The target was the bacterial ribonuclease VapC, possibly a single domain of it, and the binder was a 113-residue nanobody.

Target sequence: MTDIYAESSAVLRWLLGAPNADQIEELLASAARITTSAITSPEVGRTLRRLVATQALSPEARDRAWVRFKSAIAHWTVYAVTDEVLARVSEVFPGEPLRTVDAIHLATAAQYGAEIGVPLVVSTDDRVKRNALGLGLLVSDSL

Starting nanobody: QVQLVESGGGLVQPGRSLRLSCAASGYTVEEIETAWYRQAPGKQRELVASIGPFGVTFYADSVKGRFTISRDNGKNTVYLQMNSLKPEDTAVYYCNVKSKRYWGQGTQVTVSS

In silico complex, binder last:
């Protein structure tokens, strides 16, 4: 069994029932430990608010989705966005360009790998996956 | 036992519309993701559209703006409204649940002059 780092793109696809959500759920269920960044919660929260504002999600469904997310993340290991992570975010990554929030995820996953053990990064974002590989992390394939 | 029954296919001229239905039993359409796939002769099945448990929808780029997935929870049915049909949309359309695990029998859509 492998520790995983759940990156926001995969979390949102799992939460909202996107294509391949069942594959993401299987990866989450098979993990020894699920880890993520403290930035994941506001990313999910802001995305759900945007979906309501654009009428892609009702306010009632948003409330149910948020409860499902909070219930799941209560069982995960959530890492703070520390000064050390933020310092790493400003340095070069192997697969530039990279957005700030993506860099926070990668820096957090890499730090976890150096201190605990190399995680499987579960993401559907090509930039995140490319950089995770370049950093020596494991990456979920068919997502 | 999960069962999915597609209907609403037919032969139509380019530019016209069709509405496909997927009547579901053995699950509630608001509990899990339901998707439409299509398969043209000699090609692999491809995702067309999906709708998640909270009603959020996803579309293939080739159909965005022309097709709309929706559901009626009271009838336990998922719909695909296909507008501005093109010959390239000719395929057997299948509804699917549980990441390709359960499939309906398919309904033929032919777009031809």
């Amino acid at each position: 069994m492998t520790d995983i780092y759940a990156e926001s793109s995969a979390v949102l696809r799992w939460l909202l029932g996107a294509p391949n959500a069942d594959q993401i759920e299987e990866l989450l269920a098979s993990a020894a430990r699920i880890t993520t960044s403290a930035i994941t919660s506001p990313e999910v929260g802001r995305t759900l608010r945007r979906l309501v504002a654009t009428q892609a999600l009702s306010p009632e469904a948003r409330d149910r989705a948020w409860v499902r997310f909070k219930s799941a993340i209560a069982h995960w290991t959530v890492y703070a966005v520390t000064d050390e992570v933020l310092a790493r975010v400003s340095e070069v990554f192997p697969g530039e360009p990279l957005r700030t929030v993506d860099a926070i995820h990668l820096a957090t996953a890499a730090q976890y790998g150096a201190e605990i053990g190399v995680p499987l990064v579960v993401s559907t974002d090509d930039r995140v996956k490319r950089n995770a590989l370049g950093l020596g992390l494991l990456v979920s394939d068919s997502l | 036992q999960v069962q999915l029954v597609e209907s609403g296919g037919g032969l139509v001229q380019p530019g016209r519309s069709l509405r496909l239905s997927c009547a579901a039993s053995g699950y509630t359409v608001e509990e899990i993701e339901t998707a439409w796939y299509r398969q043209a002769p000699g090609k692999q099945r491809e995702l067309v559209a999906s709708i998640g448990p909270f009603g959020v929808t996803f579309y293939a780029d080739s159909v965005k703006g022309r097709f709309t997935i929706s559901r009626d929870n009271g009838k336990n049915t998922v719909y695909l409204q296909m507008n501005s049909l093109k010959p390239e949309d000719t395929a057997v359309y299948y509804c699917n649940v549980k990441s390709k695990r359960y499939w309906g029998q398919g309904t033929q859509v032919t777009v031809s002059s």

The site comprised a target loop, Gly17 to Pro19, the helical residues on either side of it, including Leu15 and Asp22, and a second stretch from Leu51 to Arg68. Numbering is sequential along each chain rather than by an antibody scheme. All structures and binding outcomes here were predicted, and none was measured.

At the start, binder Glu33 (CDR1), Leu47 (framework) and Phe58 (CDR2) lay against the loop. Binder Phe54 and Val56 (CDR2) bridged the two stretches, and Ser99 (CDR3) met target Asp22. Each variant mutated the incumbent, the best nanobody so far, and was compared with it.

## Variant 1

Phe58 to Tyr decreased predicted affinity sharply. The phenylalanine had rested on target Ala18 and Pro19, and the variant could not be placed reliably. The old contacts do not explain why one added hydroxyl cost so much.

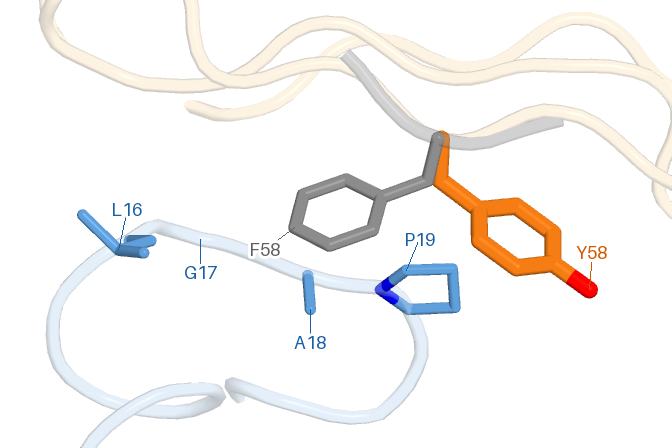
Phe58 to Tyr, overlaid on the earlier pose near target Ala18 and Pro19, with the old side chain gray, the new one orange and target residues blue. Throughout, dashed lines are the polar contacts of just the one model drawn; the text goes by what most predictions agree on, which may be fewer bonds.

## Variant 2

With Ser99 to Tyr, predicted affinity decreased greatly. Serine had hydrogen-bonded to target Asp22 through both backbone and side chain, whereas tyrosine gave no dependable pose. A rigid ring may have fitted this polar spot badly.

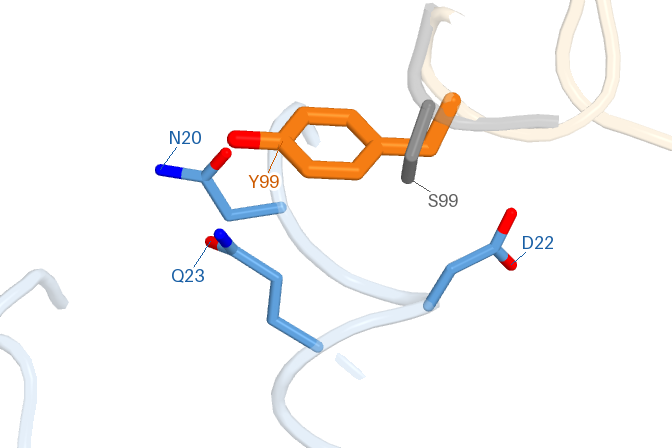
Ser99 to Tyr, overlaid on the earlier pose near target Asp22 and Gln23.

## Variant 3

Ser99 to Leu brought a large decrease in predicted affinity. No convincing complex emerged. Leucine's hydrocarbon side chain has nothing to offer a carboxylate, which may have made it a poor neighbour for target Asp22.

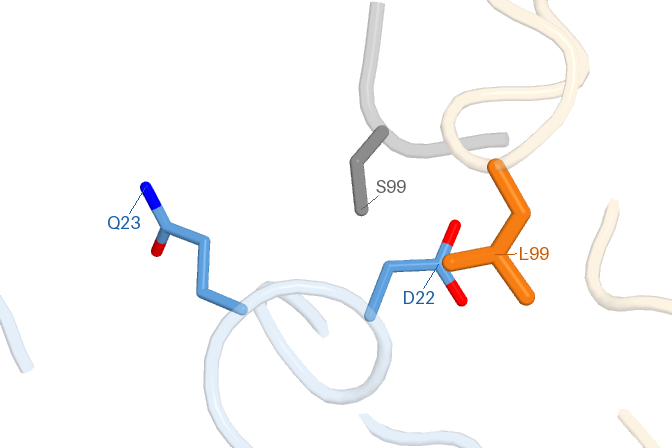
Ser99 to Leu, overlaid on the earlier pose beside target Asp22 and Gln23.

## Variant 4

Predicted affinity decreased steeply with Phe54 to Asp. The ring had packed against target Leu15, Arg64, Ala65 and Arg68, and the variant had no reliable pose. Despite the two arginines, a negative charge apparently could not replace that broad nonpolar contact.

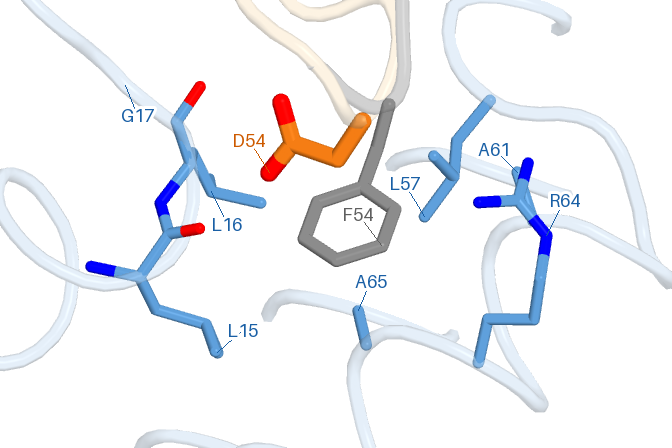
Phe54 to Asp, overlaid on the earlier pose near target Leu15, Arg64 and Ala65.

## Variant 5

Glu33 to Lys together with Phe58 to Tyr increased predicted affinity greatly, and this variant became the incumbent. Glutamate had only packed against target Gly17. Lysine kept that contact, hydrogen-bonded to the backbone of target Pro19 and formed a salt bridge with target Asp22. Binder Tyr58 covered the same residues as the phenylalanine, while binder Val56 lost touch with target Leu57.

Since Phe58 to Tyr alone had fared poorly, the lysine probably drove the gain by replacing a like charge near Asp22 with an opposite one. It was never tested with Phe58.

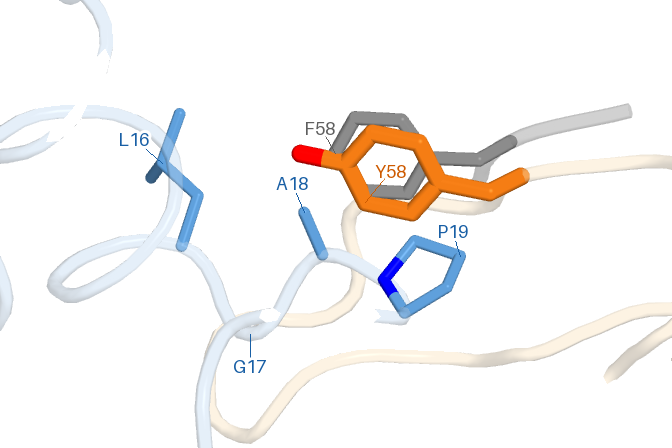
Phe58 to Tyr beside target Leu16 to Pro19.

## Variant 6

Ser50 to His, in CDR2, decreased predicted affinity markedly. Serine had only grazed target Gly17 and Pro19. Histidine hydrogen-bonded to the Gly17 backbone and packed against Ala18 and Pro19, but binder Phe54 lost its contact with target Leu15. The larger side chain may have gained its local contacts by disturbing the wider fit.

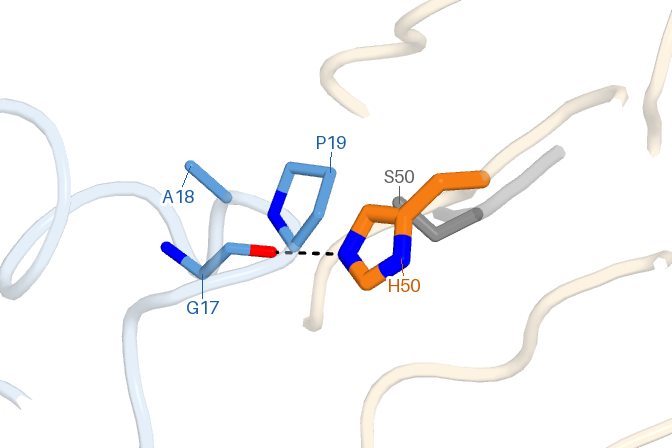
Ser50 to His beside target Gly17, Ala18 and Pro19.

## Variant 7

Combining Gly55 to Ala with Tyr58 to Arg caused a large decrease in predicted affinity. Glycine had just brushed target Ala56, tyrosine had covered Ala18 and Pro19, and the variant's placement was uncertain. Either a stiffer CDR2 backbone or the loss of the ring could have been responsible.

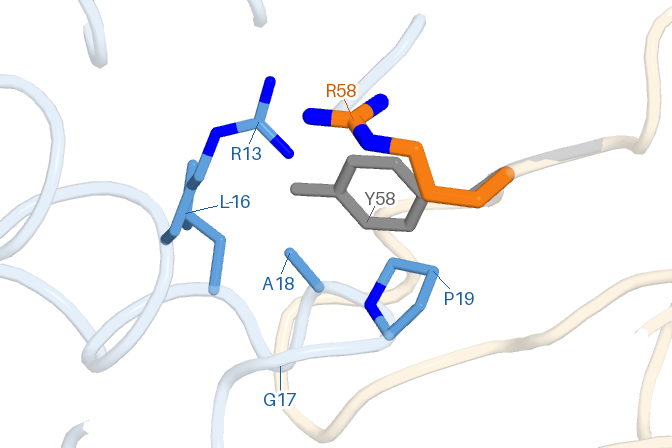
Tyr58 to Arg, overlaid on the earlier pose near target Arg13, Ala18 and Pro19.

## Variant 8

Predicted affinity decreased heavily when Lys33 to Trp was paired with Tyr58 to Asn. No trustworthy pose remained. Tryptophan could not reproduce the salt bridge to target Asp22, and asparagine offered less surface to target Pro19, so neither mutation could be singled out.

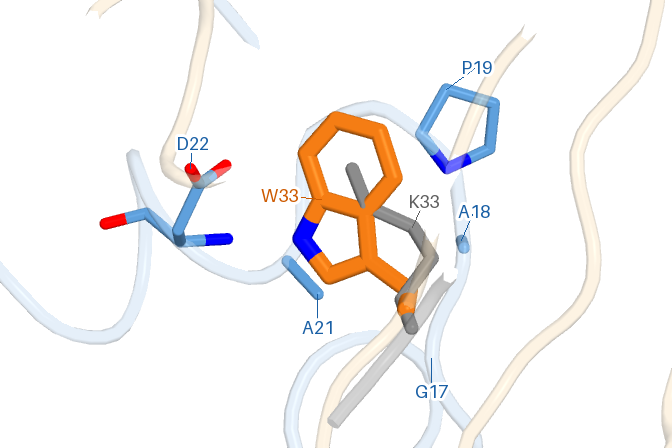
Lys33 to Trp near target Gly17, Pro19 and Asp22.

## Variant 9

Ser50 to Asp decreased predicted affinity by a wide margin. Serine's light touch on the target loop gave way to an unresolved binding mode. A carboxylate was probably costly to bury against Gly17 and Pro19, which offer no compensating charge.

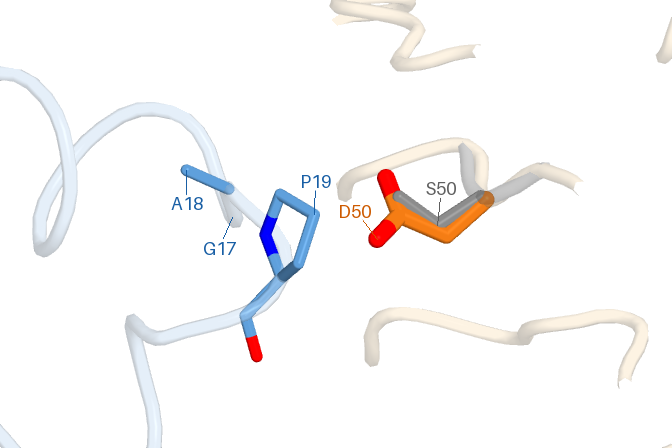
Ser50 to Asp, overlaid on the earlier pose beside target Gly17 to Pro19.

## Variant 10

Tyr58 to Asn, on its own, decreased predicted affinity sharply. The variant had no reliable pose. Aromatic rings pack well against proline, and a small polar amide probably could not cover target Ala18 and Pro19 as tyrosine had. This mutation alone could therefore have accounted for variant 8.

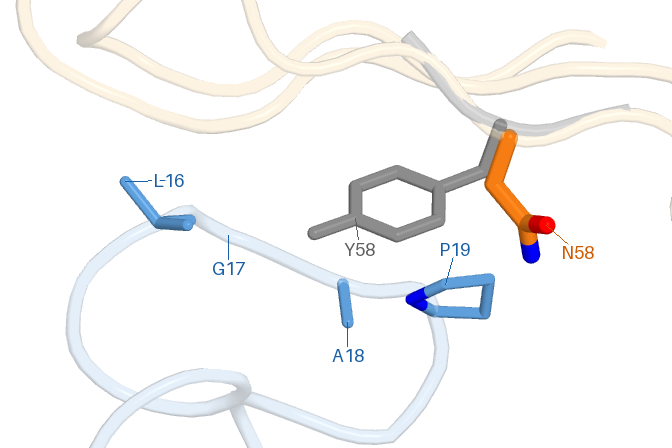
Tyr58 to Asn, overlaid on the earlier pose near target Ala18 and Pro19.

## Variant 11

A large decrease in predicted affinity followed Ser50 to Arg with Tyr58 to Gln. Both positions had faced target Pro19, and the variant could not be placed with confidence. Crowding by arginine and loss of the ring were both plausible causes.

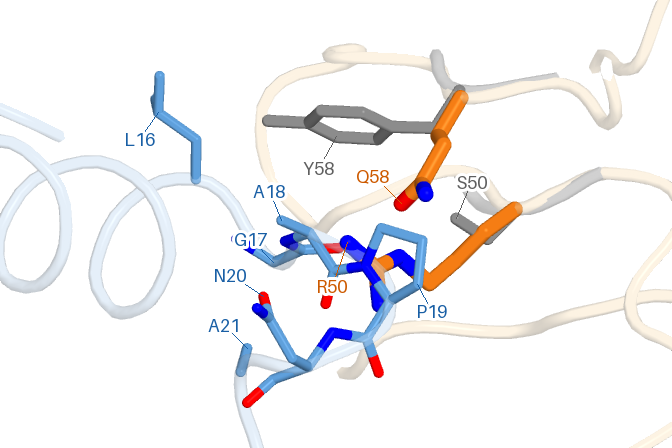
Tyr58 to Gln and Ser50 to Arg, overlaid on the earlier pose near target Leu16 to Ala21.

## Variant 12

Ser50 to Val increased predicted affinity, making this the incumbent. Valine packed against target Pro19, which serine had only skimmed, and binder Lys33 gained a hydrogen bond to the backbone of target Ala18. A compact nonpolar side chain seemed to fill the gap without histidine's bulk or aspartate's charge.

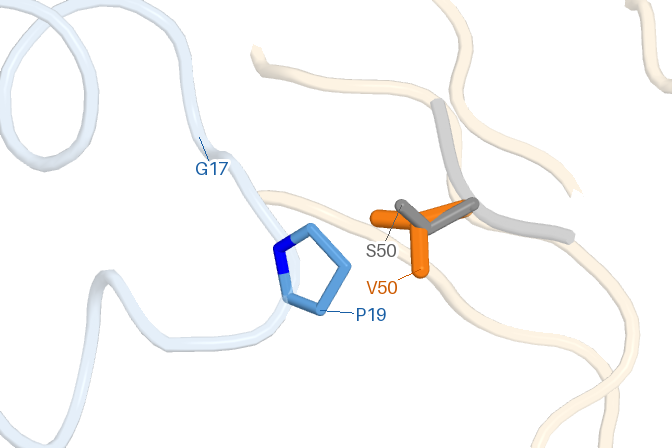
Ser50 to Val beside target Gly17 and Pro19.

## Variant 13

With Phe54 to Leu and Gly55 to Thr, predicted affinity decreased greatly. No dependable pose was found. Leucine may have been too small to span target Leu15, Arg64, Ala65 and Arg68, or threonine may have strained the backbone where glycine had been.

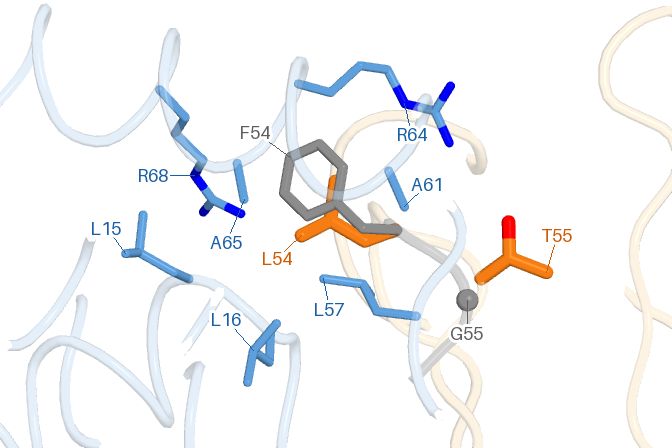
Phe54 to Leu and Gly55 to Thr near target Leu15, Leu57, Arg64 and Arg68.

## Variant 14

Phe54 to Met plus Tyr58 to Met decreased predicted affinity steeply. One ring had lain between target Leu15 and the arginines, and the other now covered Gly17 to Pro19. The variant had no clear pose, suggesting that at one or both positions a flexible hydrophobic chain could not replace a flat ring.

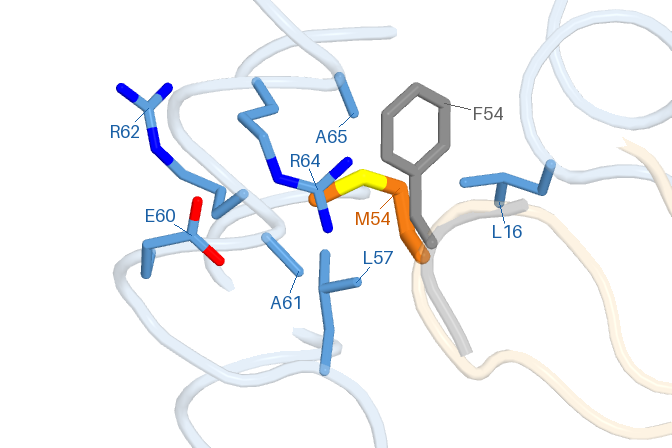
Phe54 to Met, overlaid on the earlier pose near target Leu57, Arg64 and Ala65.

## Variant 15

Predicted affinity decreased substantially with Phe54 to Ile and Tyr58 to Arg. The same two rings were removed, and no credible complex formed in the prediction. Branched isoleucine may have fitted poorly by target Leu15, or charged arginine by target Pro19, but the effects could not be separated.

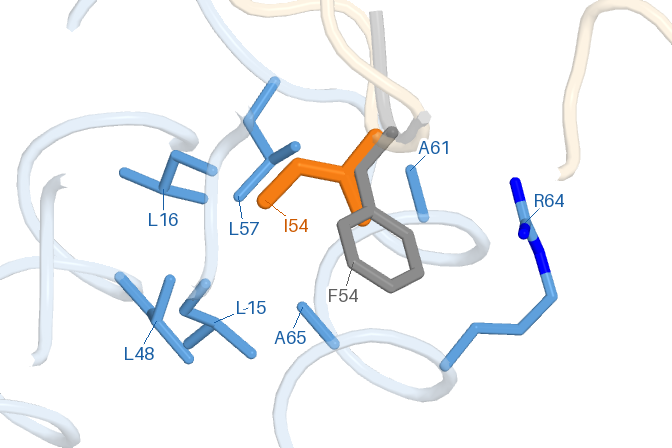
Phe54 to Ile, overlaid on the earlier pose near target Leu15, Arg64 and Ala65.

## Variant 16

Pro53 to Gly, in CDR2, produced a large decrease in predicted affinity. Proline had lightly touched target Leu15 to Gly17, Arg64 and Arg68, while glycine made no lasting contact. Binder Lys33 also lost its hydrogen bonds to the backbone of target Ala18 and Pro19. Proline's rigidity had probably helped hold the binding surface in shape.

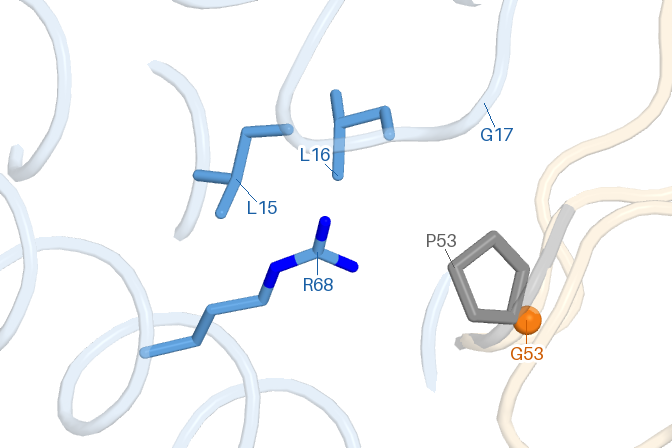
Pro53 to Gly near target Leu15, Leu16, Gly17 and Arg68.

## Variant 17

Ser99 to Gln increased predicted affinity, and the mutation was kept. Glutamine retained the backbone hydrogen bond and packing with target Asp22 but lacked serine's side-chain hydrogen bond. Elsewhere, binder Glu31 gained a backbone hydrogen bond to target Arg68. The local contacts do not explain the gain, which may have come from a small shift in pose.

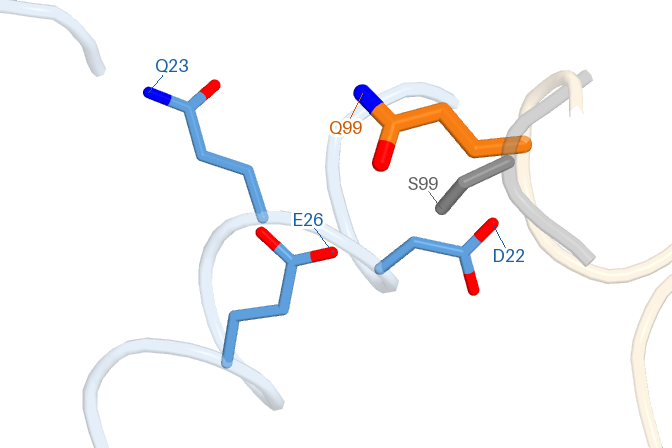
Ser99 to Gln beside target Asp22, Gln23 and Glu26.

## The resulting design

Variant 17 was the best overall, carrying Glu33 to Lys, Ser50 to Val, Phe58 to Tyr and Ser99 to Gln. Its predicted affinity was far above that of the start, and its interface was modelled with confidence.

Final nanobody: QVQLVESGGGLVQPGRSLRLSCAASGYTVEEIKTAWYRQAPGKQRELVAVIGPFGVTYYADSVKGRFTISRDNGKNTVYLQMNSLKPEDTAVYYCNVKQKRYWGQGTQVTVSS

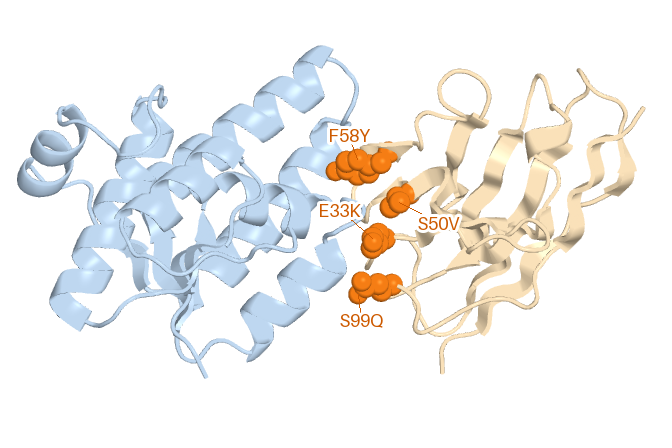
The final complex, with the target pale blue, the binder pale orange and side chains that differ from the start as orange spheres.

At the target's Gly17 to Pro19 loop, the predictions favored nonpolar cover from binder Leu47, a compact valine at 50 and an aromatic ring at 58. At target Asp22, they favored lysine at binder position 33, which also reached the loop backbone, and a flexible polar glutamine at 99. Against target Leu15, Arg64, Ala65 and Arg68, they favored Phe54 with Pro53 beside it. Binder Glu30 and Glu31 engaged Arg64 and Arg68 respectively, while framework Arg71 left a like charge near Arg64, though none of these three binder positions was varied.

The predictions disfavored histidine or aspartate at binder position 50, glycine at 53, aspartate at 54 and asparagine at 58. Tyrosine and leucine at 99 also fared badly, although they were tried only in the starting design. Every variant lacking a ring at 54 or 58, or lacking Gly55, lost predicted affinity, but many carried two mutations, and Gly55 was never changed alone.